Researcher: The binder covers a largely nonpolar stretch of helix, a neighbouring loop and a few nearby helical residues on a tetratricopeptide repeat protein from Bacillales.

The target sequence is MLQRDYLMRMIEQVASAIGQVMGLRRQMRHQEALLVIDELLDSRFRLNGRLIRSLSDEDIVGMMTTNGVMETENIQAIALLLKQESEIYEEMGDGARAYPLQLKALQLFARLAAADAPKVLADSDAEAERLLLKLSDCELPAATKRLVMDWQESRGRYDQAENWLYELLAEGEAGLDEAVAFYRRLLPLPDERLAAGGLPREEVEEGLAQAEAGAWLSSRE

The starting minibinder is MKKMTPKEFIAEVEREMERSGPDTTIIEILERIFKEFPDAEDAFAEAVFSGDEEFEDVLLRRR

In silico complex, binder last:
Amino acid sequence: MLQRDYLMRMIEQVASAIGQVMGLRRQMRHQEALLVIDELLDSRFRLNGRLIRSLSDEDIVGMMTTNGVMETENIQAIALLLKQESEIYEEMGDGARAYPLQLKALQLFARLAAADAPKVLADSDAEAERLLLKLSDCELPAATKRLVMDWQESRGRYDQAENWLYELLAEGEAGLDEAVAFYRRLLPLPDERLAAGGLPREEVEEGLAQAEAGAWLSSRE
Amino acid sequence: MKKMTPKEFIAEVEREMERSGPDTTIIEILERIFKEFPDAEDAFAEAVFSGDEEFEDVLLRRR
């Protein structure tokens, strides 16, 4: 079947690149390892090094979306390769080049996880969680914090999503209308889903009441 | 230094699948094998080049 050949070729190409890179990294041949990744990103995905640095995560997803359908395997492959490239730069001591790649990989995996992408090449939720932990000492851009918030909400982790909302509010990057919208999205959910997500109904109702009352702004300002 | 054969590589893939549980992707499994066995890349390439449909079925088992 066409789908079988497509998946086999994708697995072969990505796995071969990862295996070559790991071998080269063991030998401290970092520049050669970078070339393996760059060549695959360019030849298969048309994403040369300049383009990767200039395109947003949203742009990459758009390029890999056909007729409104995300090509989730392609995006997973890209995110895995960016993660590998970032590890090479870390081993070279080049955190300045590693960080943008880690951030972009996190953004892509979070979008994939929020979209409930099948676990074909990667467990996008697990990969995003590992990258989020790796970047815990870094200040994420506000747009990335919103994406992480949305991802956590999509996975039913309502307490985690609320924590990100509070961080955005504290930084002036979100308004009380966004807090109201968040709690209102949760109100129609069953009690057991809210409790499983760490944010029982009484806390949702209390949070909504505080947001509607303007408590955040009046108490802080 | 022993060279891993394609058959030994395939067996290692199946063993790692068993150890890792059903949610671990094929790429993660292969990455673990490449990390543990430095010559596994060559064995993987030989296994893929052979076009063995049984091995392809193993790789696609995870989706």

Modeller: All structures and binding effects here are computed predictions, not laboratory measurements. Each variant carries mutations in the binder and is compared with the parent, the best design so far.

Researcher: True or false: L30->A/E56->D is predicted to weaken binding.

Modeller: True, greatly, and no reliable complex emerges. The parent's L30 only grazes target I11 and A15, while its E56 touches target M8 and forms a salt bridge with R4. Shortening both may leave a cavity and put that arginine out of reach.

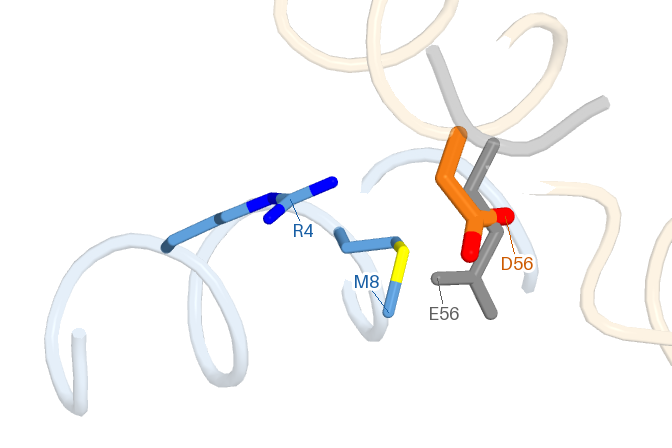
E56->D near target R4 and M8, with the old side chain gray, the new one orange and target residues blue. Here and below, any dashes link polar atoms that lie close in one sampled model; the text follows the consensus of the predictions, so the two can differ.

Researcher: Is D23->S/F34->I/E56->L/R62->M expected to keep, gain or lose binding?

Modeller: It likely loses a great deal, and its placement is uncertain. Binder D23 and E56 can no longer pair with target K119 and R4, and isoleucine may not replace the ring lying against target A15 and G19. Binder R62 has no lasting contact to lose.

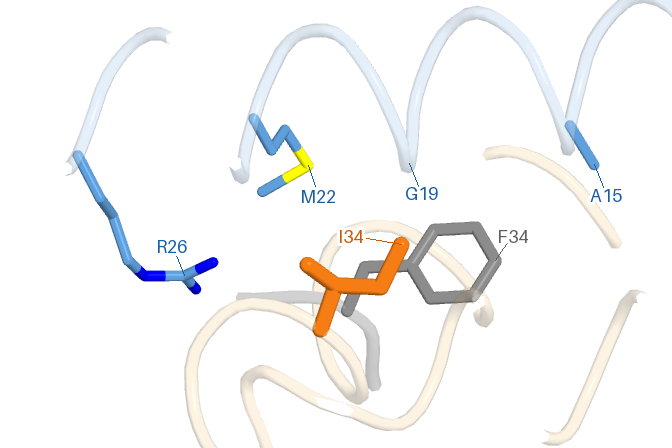
F34->I laid onto the parent's pose, with target A15, G19, M22 and R26.

Researcher: Say what D23->E/I27->A/F44->M/L59->F does to the interaction.

Modeller: It loosens it severely in the prediction, leaving no trustworthy pose. The parent's I27 nestles among target I11, V14, A15, L80 and L121, a pocket alanine probably cannot fill. Binder contacts from D23, F44 and L59 are also at stake, so the cause is unresolved.

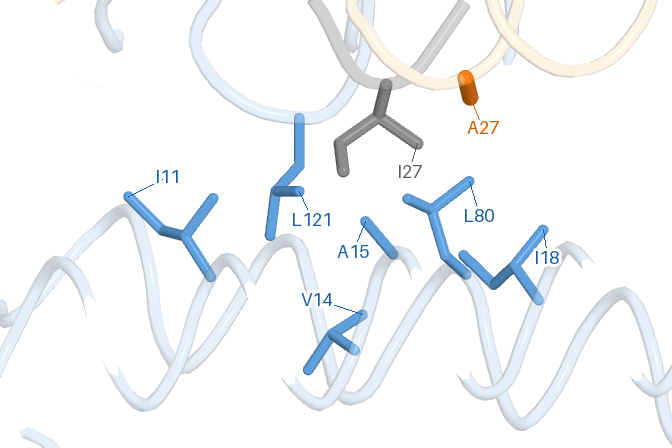
I27->A with target I11, V14, A15, I18, L80 and L121.

Researcher: Estimate whether D23->H/I26->V/P38->F/L60->I improves, impairs or maintains binding.

Modeller: It likely impairs it badly. The binder shifts, and its residue 26 leaves target I11 for V120 and L121. Binder H23 loses the salt bridge to target K119, and I60 lets go of target R4, L7 and M8. Binder F38, like the proline, only brushes target R26.

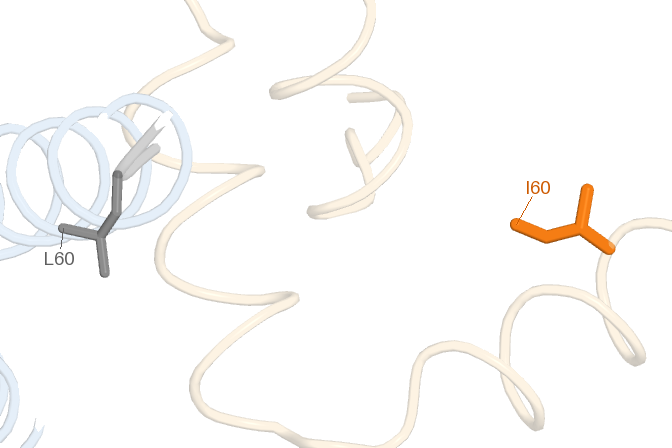
L60->I, with the old binder laid onto the new pose and no target residue close enough to draw.

Researcher: Does D23->E/L60->F reduce predicted affinity?

Modeller: Yes, sharply. Binder E23 keeps the salt bridge to target K119, but F60 touches only target R4, giving up L7 and M8, and binder E56 loses its pairing with R4. The rigid ring may fit this end poorly.

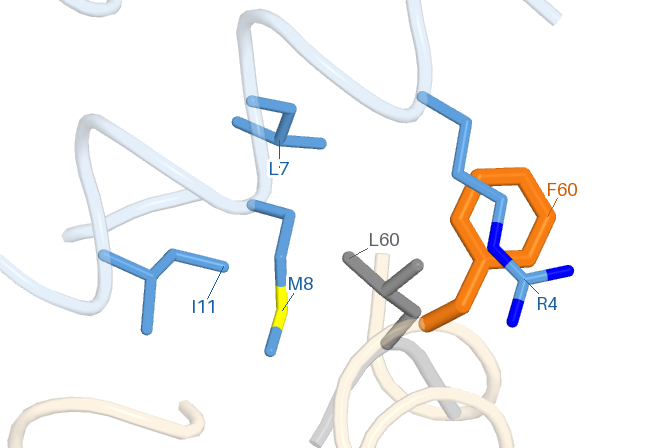
L60->F with target R4, L7, M8 and I11.

Researcher: Does T25->P/E41->P weaken or strengthen the grip?

Modeller: It is predicted to strengthen it, and this becomes the parent. Binder residue 25 gives up target K119 and a hydrogen bond to the L121 backbone, and now rests on L121, A122 and D123. Binder P41 keeps target G19 but not Q20. Fewer contacts hardly explain a gain, though proline may stiffen the backbone in a useful shape.

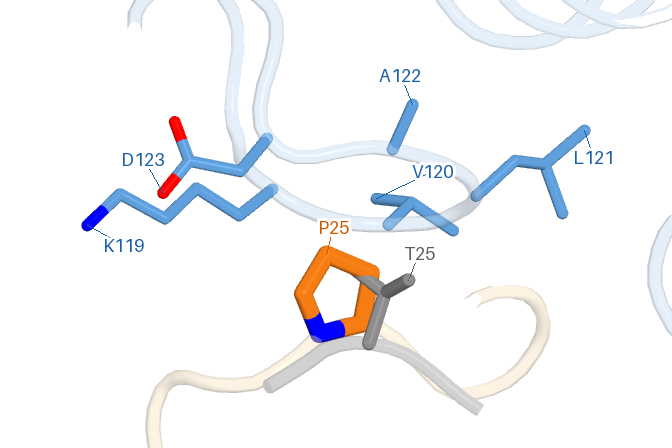
T25->P beside the target loop from K119 to D123.

Researcher: True or false: F34->A/V48->G makes a weaker binder.

Modeller: True, much weaker by prediction. Binder A34 hydrogen-bonds to target R26 through its backbone but no longer covers A15, G19 and M22, while G48 loses target E12. The binder slips, its I26 and I27 leaving target I11 and V14 respectively. The lost side chains probably help seat it.

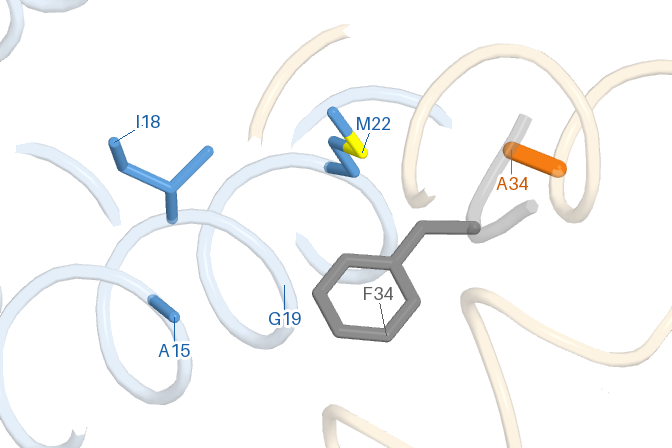
F34->A with target A15, I18, G19 and M22.

Researcher: Should F9->L/L59->I/L60->E/R63->L keep, gain or lose binding?

Modeller: It is expected to gain, and it replaces the parent. Binder I59 adds target I11 to its M8 contact, and L63 reaches target R4 and I11, which the arginine does not. Binder E60 trades target L7 for a salt bridge and backbone hydrogen bond to R4, while L9 makes no contact. Better nonpolar cover and charge pairing may both help, although binder E56 now sits near the like charge of target E12.

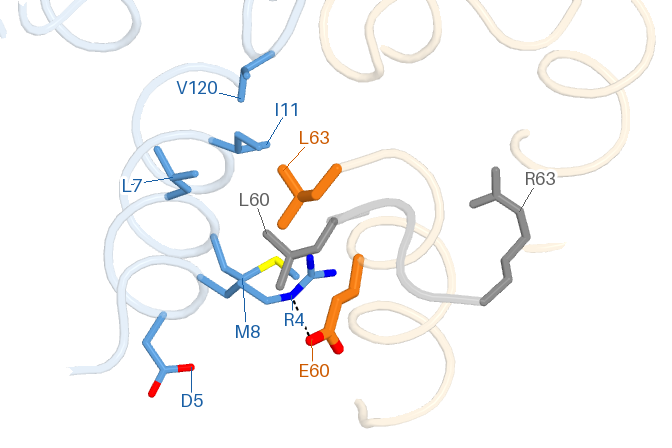
L60->E and R63->L with target R4, D5, L7, M8, I11 and V120.

Researcher: Say what F34->Q/K35->W/P41->G does to the interaction.

Modeller: The prediction is a far looser interaction with no dependable pose. The parent's F34 covers target G19 and M22, its K35 backbone bonds to target R26, and its P41 meets G19. A polar glutamine and a flexible glycine may both unsettle this patch.

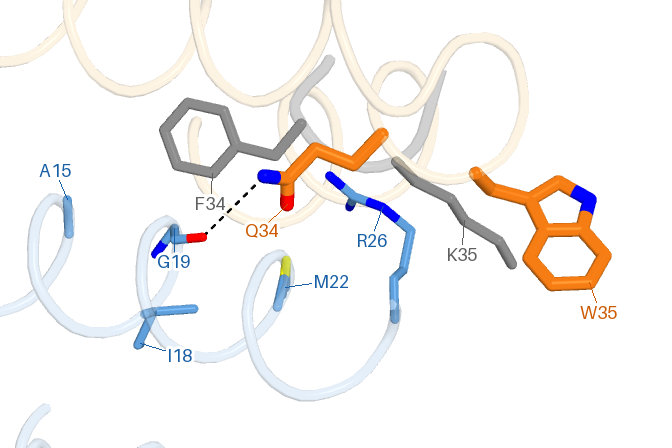
F34->Q and K35->W with target A15, I18, G19, M22 and R26.

Researcher: Estimate the effect of D23->S/P25->T/E56->K.

Modeller: It likely maintains binding, and the parent stays. Binder T25 regains its hydrogen bond to the target L121 backbone, and S23 skims K119 just as the aspartate does. Binder K56 removes the repulsion with target E12 and touches M8, but binder L63 loses target R4. Gains and losses may cancel.

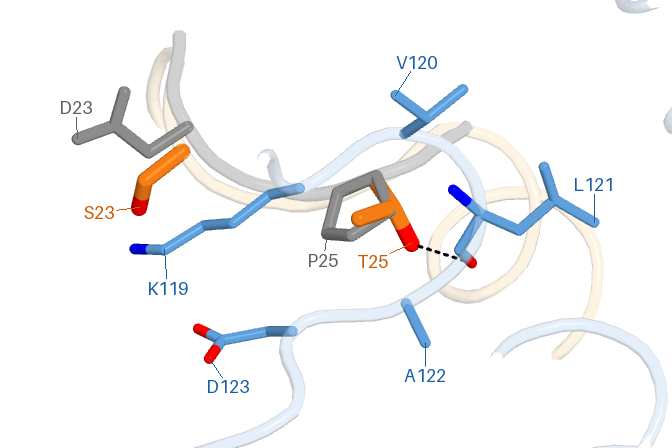
P25->T and D23->S beside the target loop from K119 to D123.

Researcher: Does I26->A/F34->L/F44->W/E56->N reduce affinity?

Modeller: Yes, the predicted drop is large, and the complex is poorly defined. Binder residues 26 and 34 shrink where they meet target I11, G19 and M22, while W44 may crowd target A15 and S16. Removing the acid near target E12 does not rescue it.

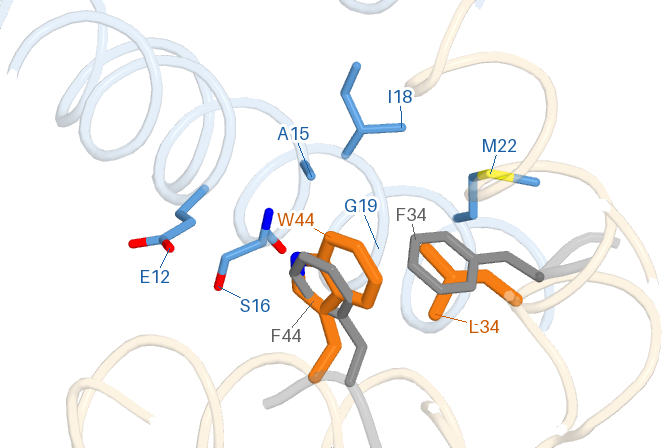
F44->W and F34->L with target E12, A15, S16, I18, G19 and M22.

Researcher: Is the grip weaker or stronger with P25->L/E60->I/L63->Y?

Modeller: Weaker, as modelled. Binder L25 exchanges target L121 for K119, and I60 packs against target R4 without the salt bridge, which binder D57 takes over. Binder Y63 gains target L7 and a hydrogen bond to the V120 backbone, but binder I27 loses target L80. These trades reveal no clear cause.

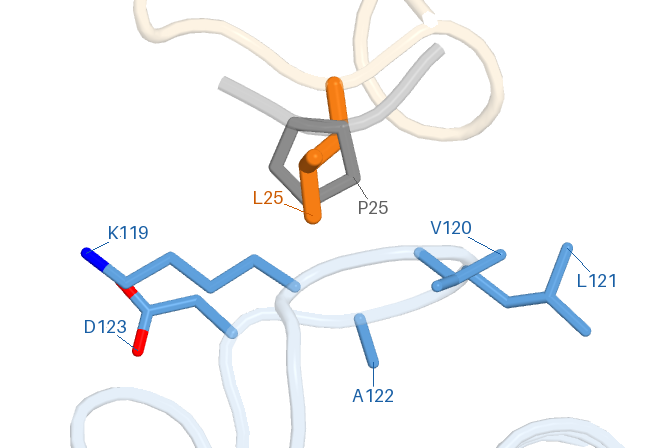
P25->L beside the target loop from K119 to D123.

Researcher: True or false: I27->L/L30->R/P41->A weakens binding.

Modeller: True, with a steep predicted loss and no credible pose. Leucine branches differently and may misfit the pocket of target I11, V14, L80 and L121. Binder R30 also brings a charge beside nonpolar target A15, and A41 replaces the proline at target G19.

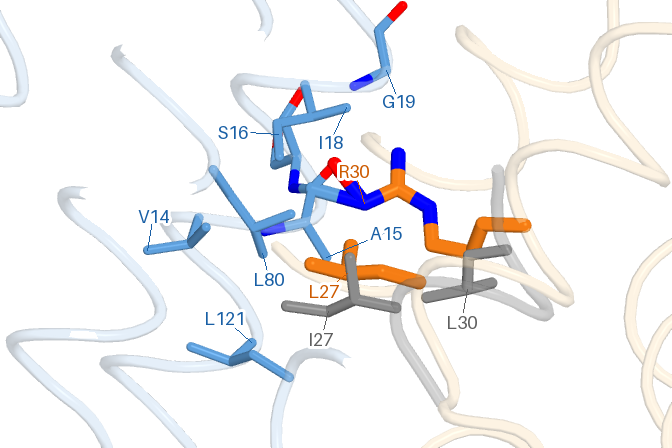
I27->L and L30->R with target V14, A15, S16, I18, G19, L80 and L121.

Researcher: Will D23->R/P25->Y/F34->D/V48->R keep, gain or lose binding?

Modeller: It is expected to lose heavily, with no convincing placement. Binder D34 puts a charge where a ring covers target G19 and M22, and R23 could repel target K119. Binder Y25 and R48 add bulk at the target loop and E12.

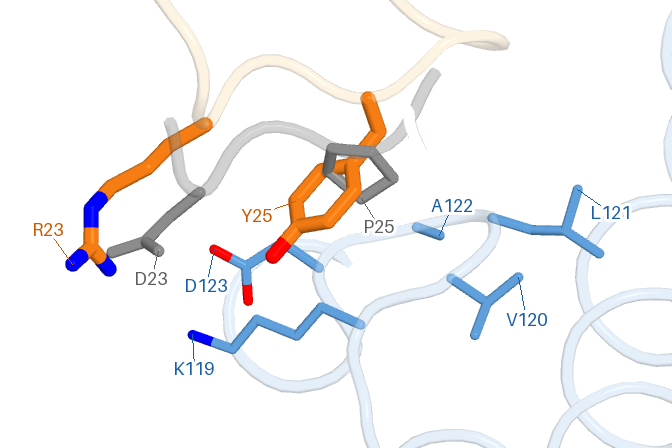
P25->Y and D23->R beside the target loop from K119 to D123.

Researcher: Say what E18->D/F55->L/E56->K does to the interaction.

Modeller: It tightens the predicted interaction and is carried forward. Binder K56 touches target M8 and ends the repulsion with E12. Binder residues 18 and 55 make no lasting contact before or after. Charge relief is plausible, but the earlier K56 variant only matches its parent, so the accompanying mutations may matter.

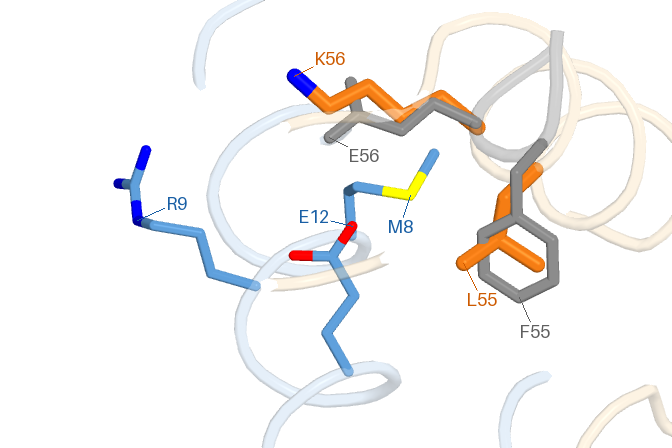
E56->K and F55->L with target M8, R9 and E12.

Researcher: Estimate whether K35->A/S50->A/D57->R improves, impairs or maintains binding.

Modeller: It likely maintains it, so the parent stands. Binder A35 only grazes target M22 and R26, both held by the lysine, and binder P38 loses R26. Binder residues 50 and 57 remain out of contact. The lost contacts appear dispensable here.

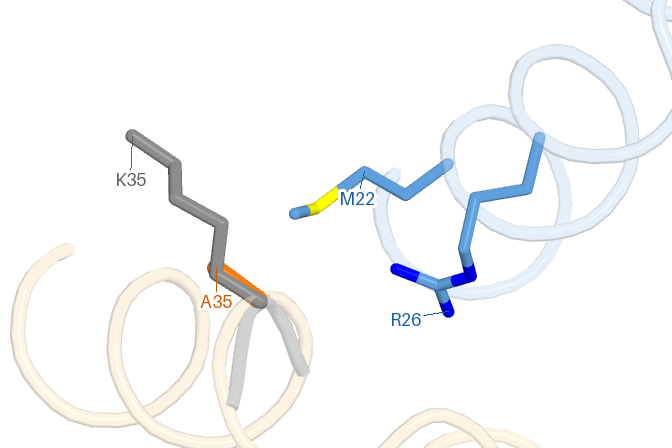
K35->A with target M22 and R26.

Researcher: Does E31->F/F34->Y/F44->Y/E60->Q reduce affinity?

Modeller: Yes, it is predicted to fall. Binder F31 adds target M22, Y34 adds target I18 and a hydrogen bond to the A15 backbone, and Y44 keeps target A15 and S16. Binder Q60 settles against target R4 and M8, while L63 moves from R4 to M8. The added contacts do not explain the loss, though burying hydroxyls may be costly.

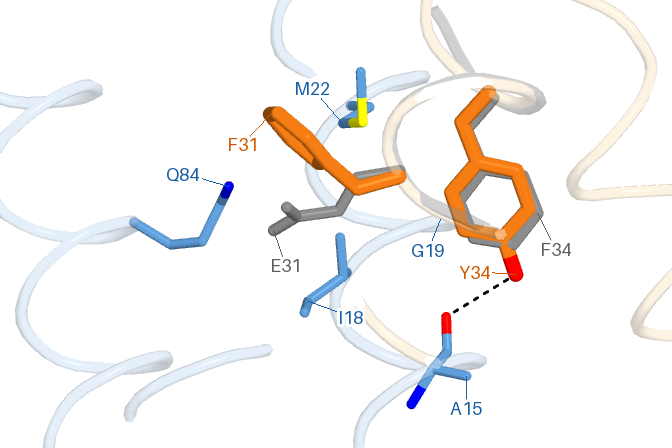
F34->Y and E31->F with target A15, I18, G19, M22 and Q84.

Researcher: Does K3->P/K35->A/D52->S weaken or strengthen the grip?

Modeller: Neither, the predicted grip is essentially unchanged and the parent remains. Binder A35 loses target M22 but keeps the bond to R26, which needs only backbone. Binder residues 3 and 52 stay clear of the target.

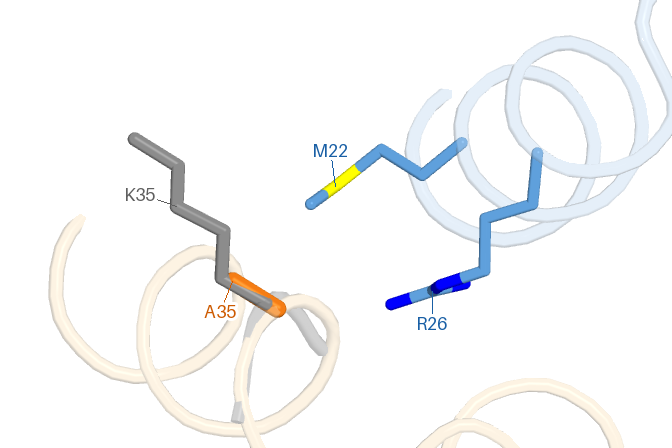
K35->A beside target M22 and R26.

Researcher: Which design is best overall?

Modeller: The one combining T25->P/E41->P, F9->L/L59->I/L60->E/R63->L and E18->D/F55->L/E56->K. It has a confidently modelled interface and is predicted to bind far better than the start.

Its sequence is MKKMTPKELIAEVEREMDRSGPDTPIIEILERIFKEFPDAPDAFAEAVFSGDEELKDVIERRL

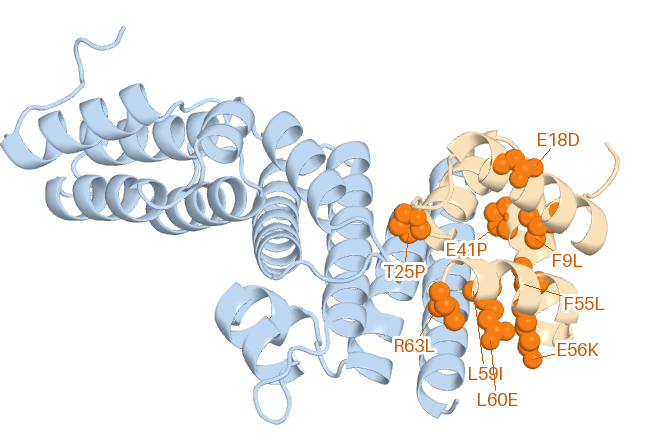
The final complex, with the target pale blue, the binder pale orange and side chains that differ from the start as orange spheres.

Researcher: What does this target want from a binder?

Modeller: The predictions favor a fitted nonpolar strip, though grouped mutations leave individual roles uncertain. Binder I27 fills the pocket of target I11, V14, L80 and L121, with I26 alongside. Binder F34 and F44 cover the small target residues A15, S16 and G19, and V48 meets E12. Every variant that alters any of these five binder positions, or L30, fares worse.

The favored binder also has prolines at 25 and 41, and aliphatic side chains at 59 and 63 over target I11. Its E60 can pair with target R4, although that contact fades in the final model, and its K56 avoids placing an acid beside target E12. Binder position 35 tolerates alanine. The predictions argue against shrinking the central side chains, putting charge at 30 or 34, or counting on bigger rings and extra contacts to improve the fit.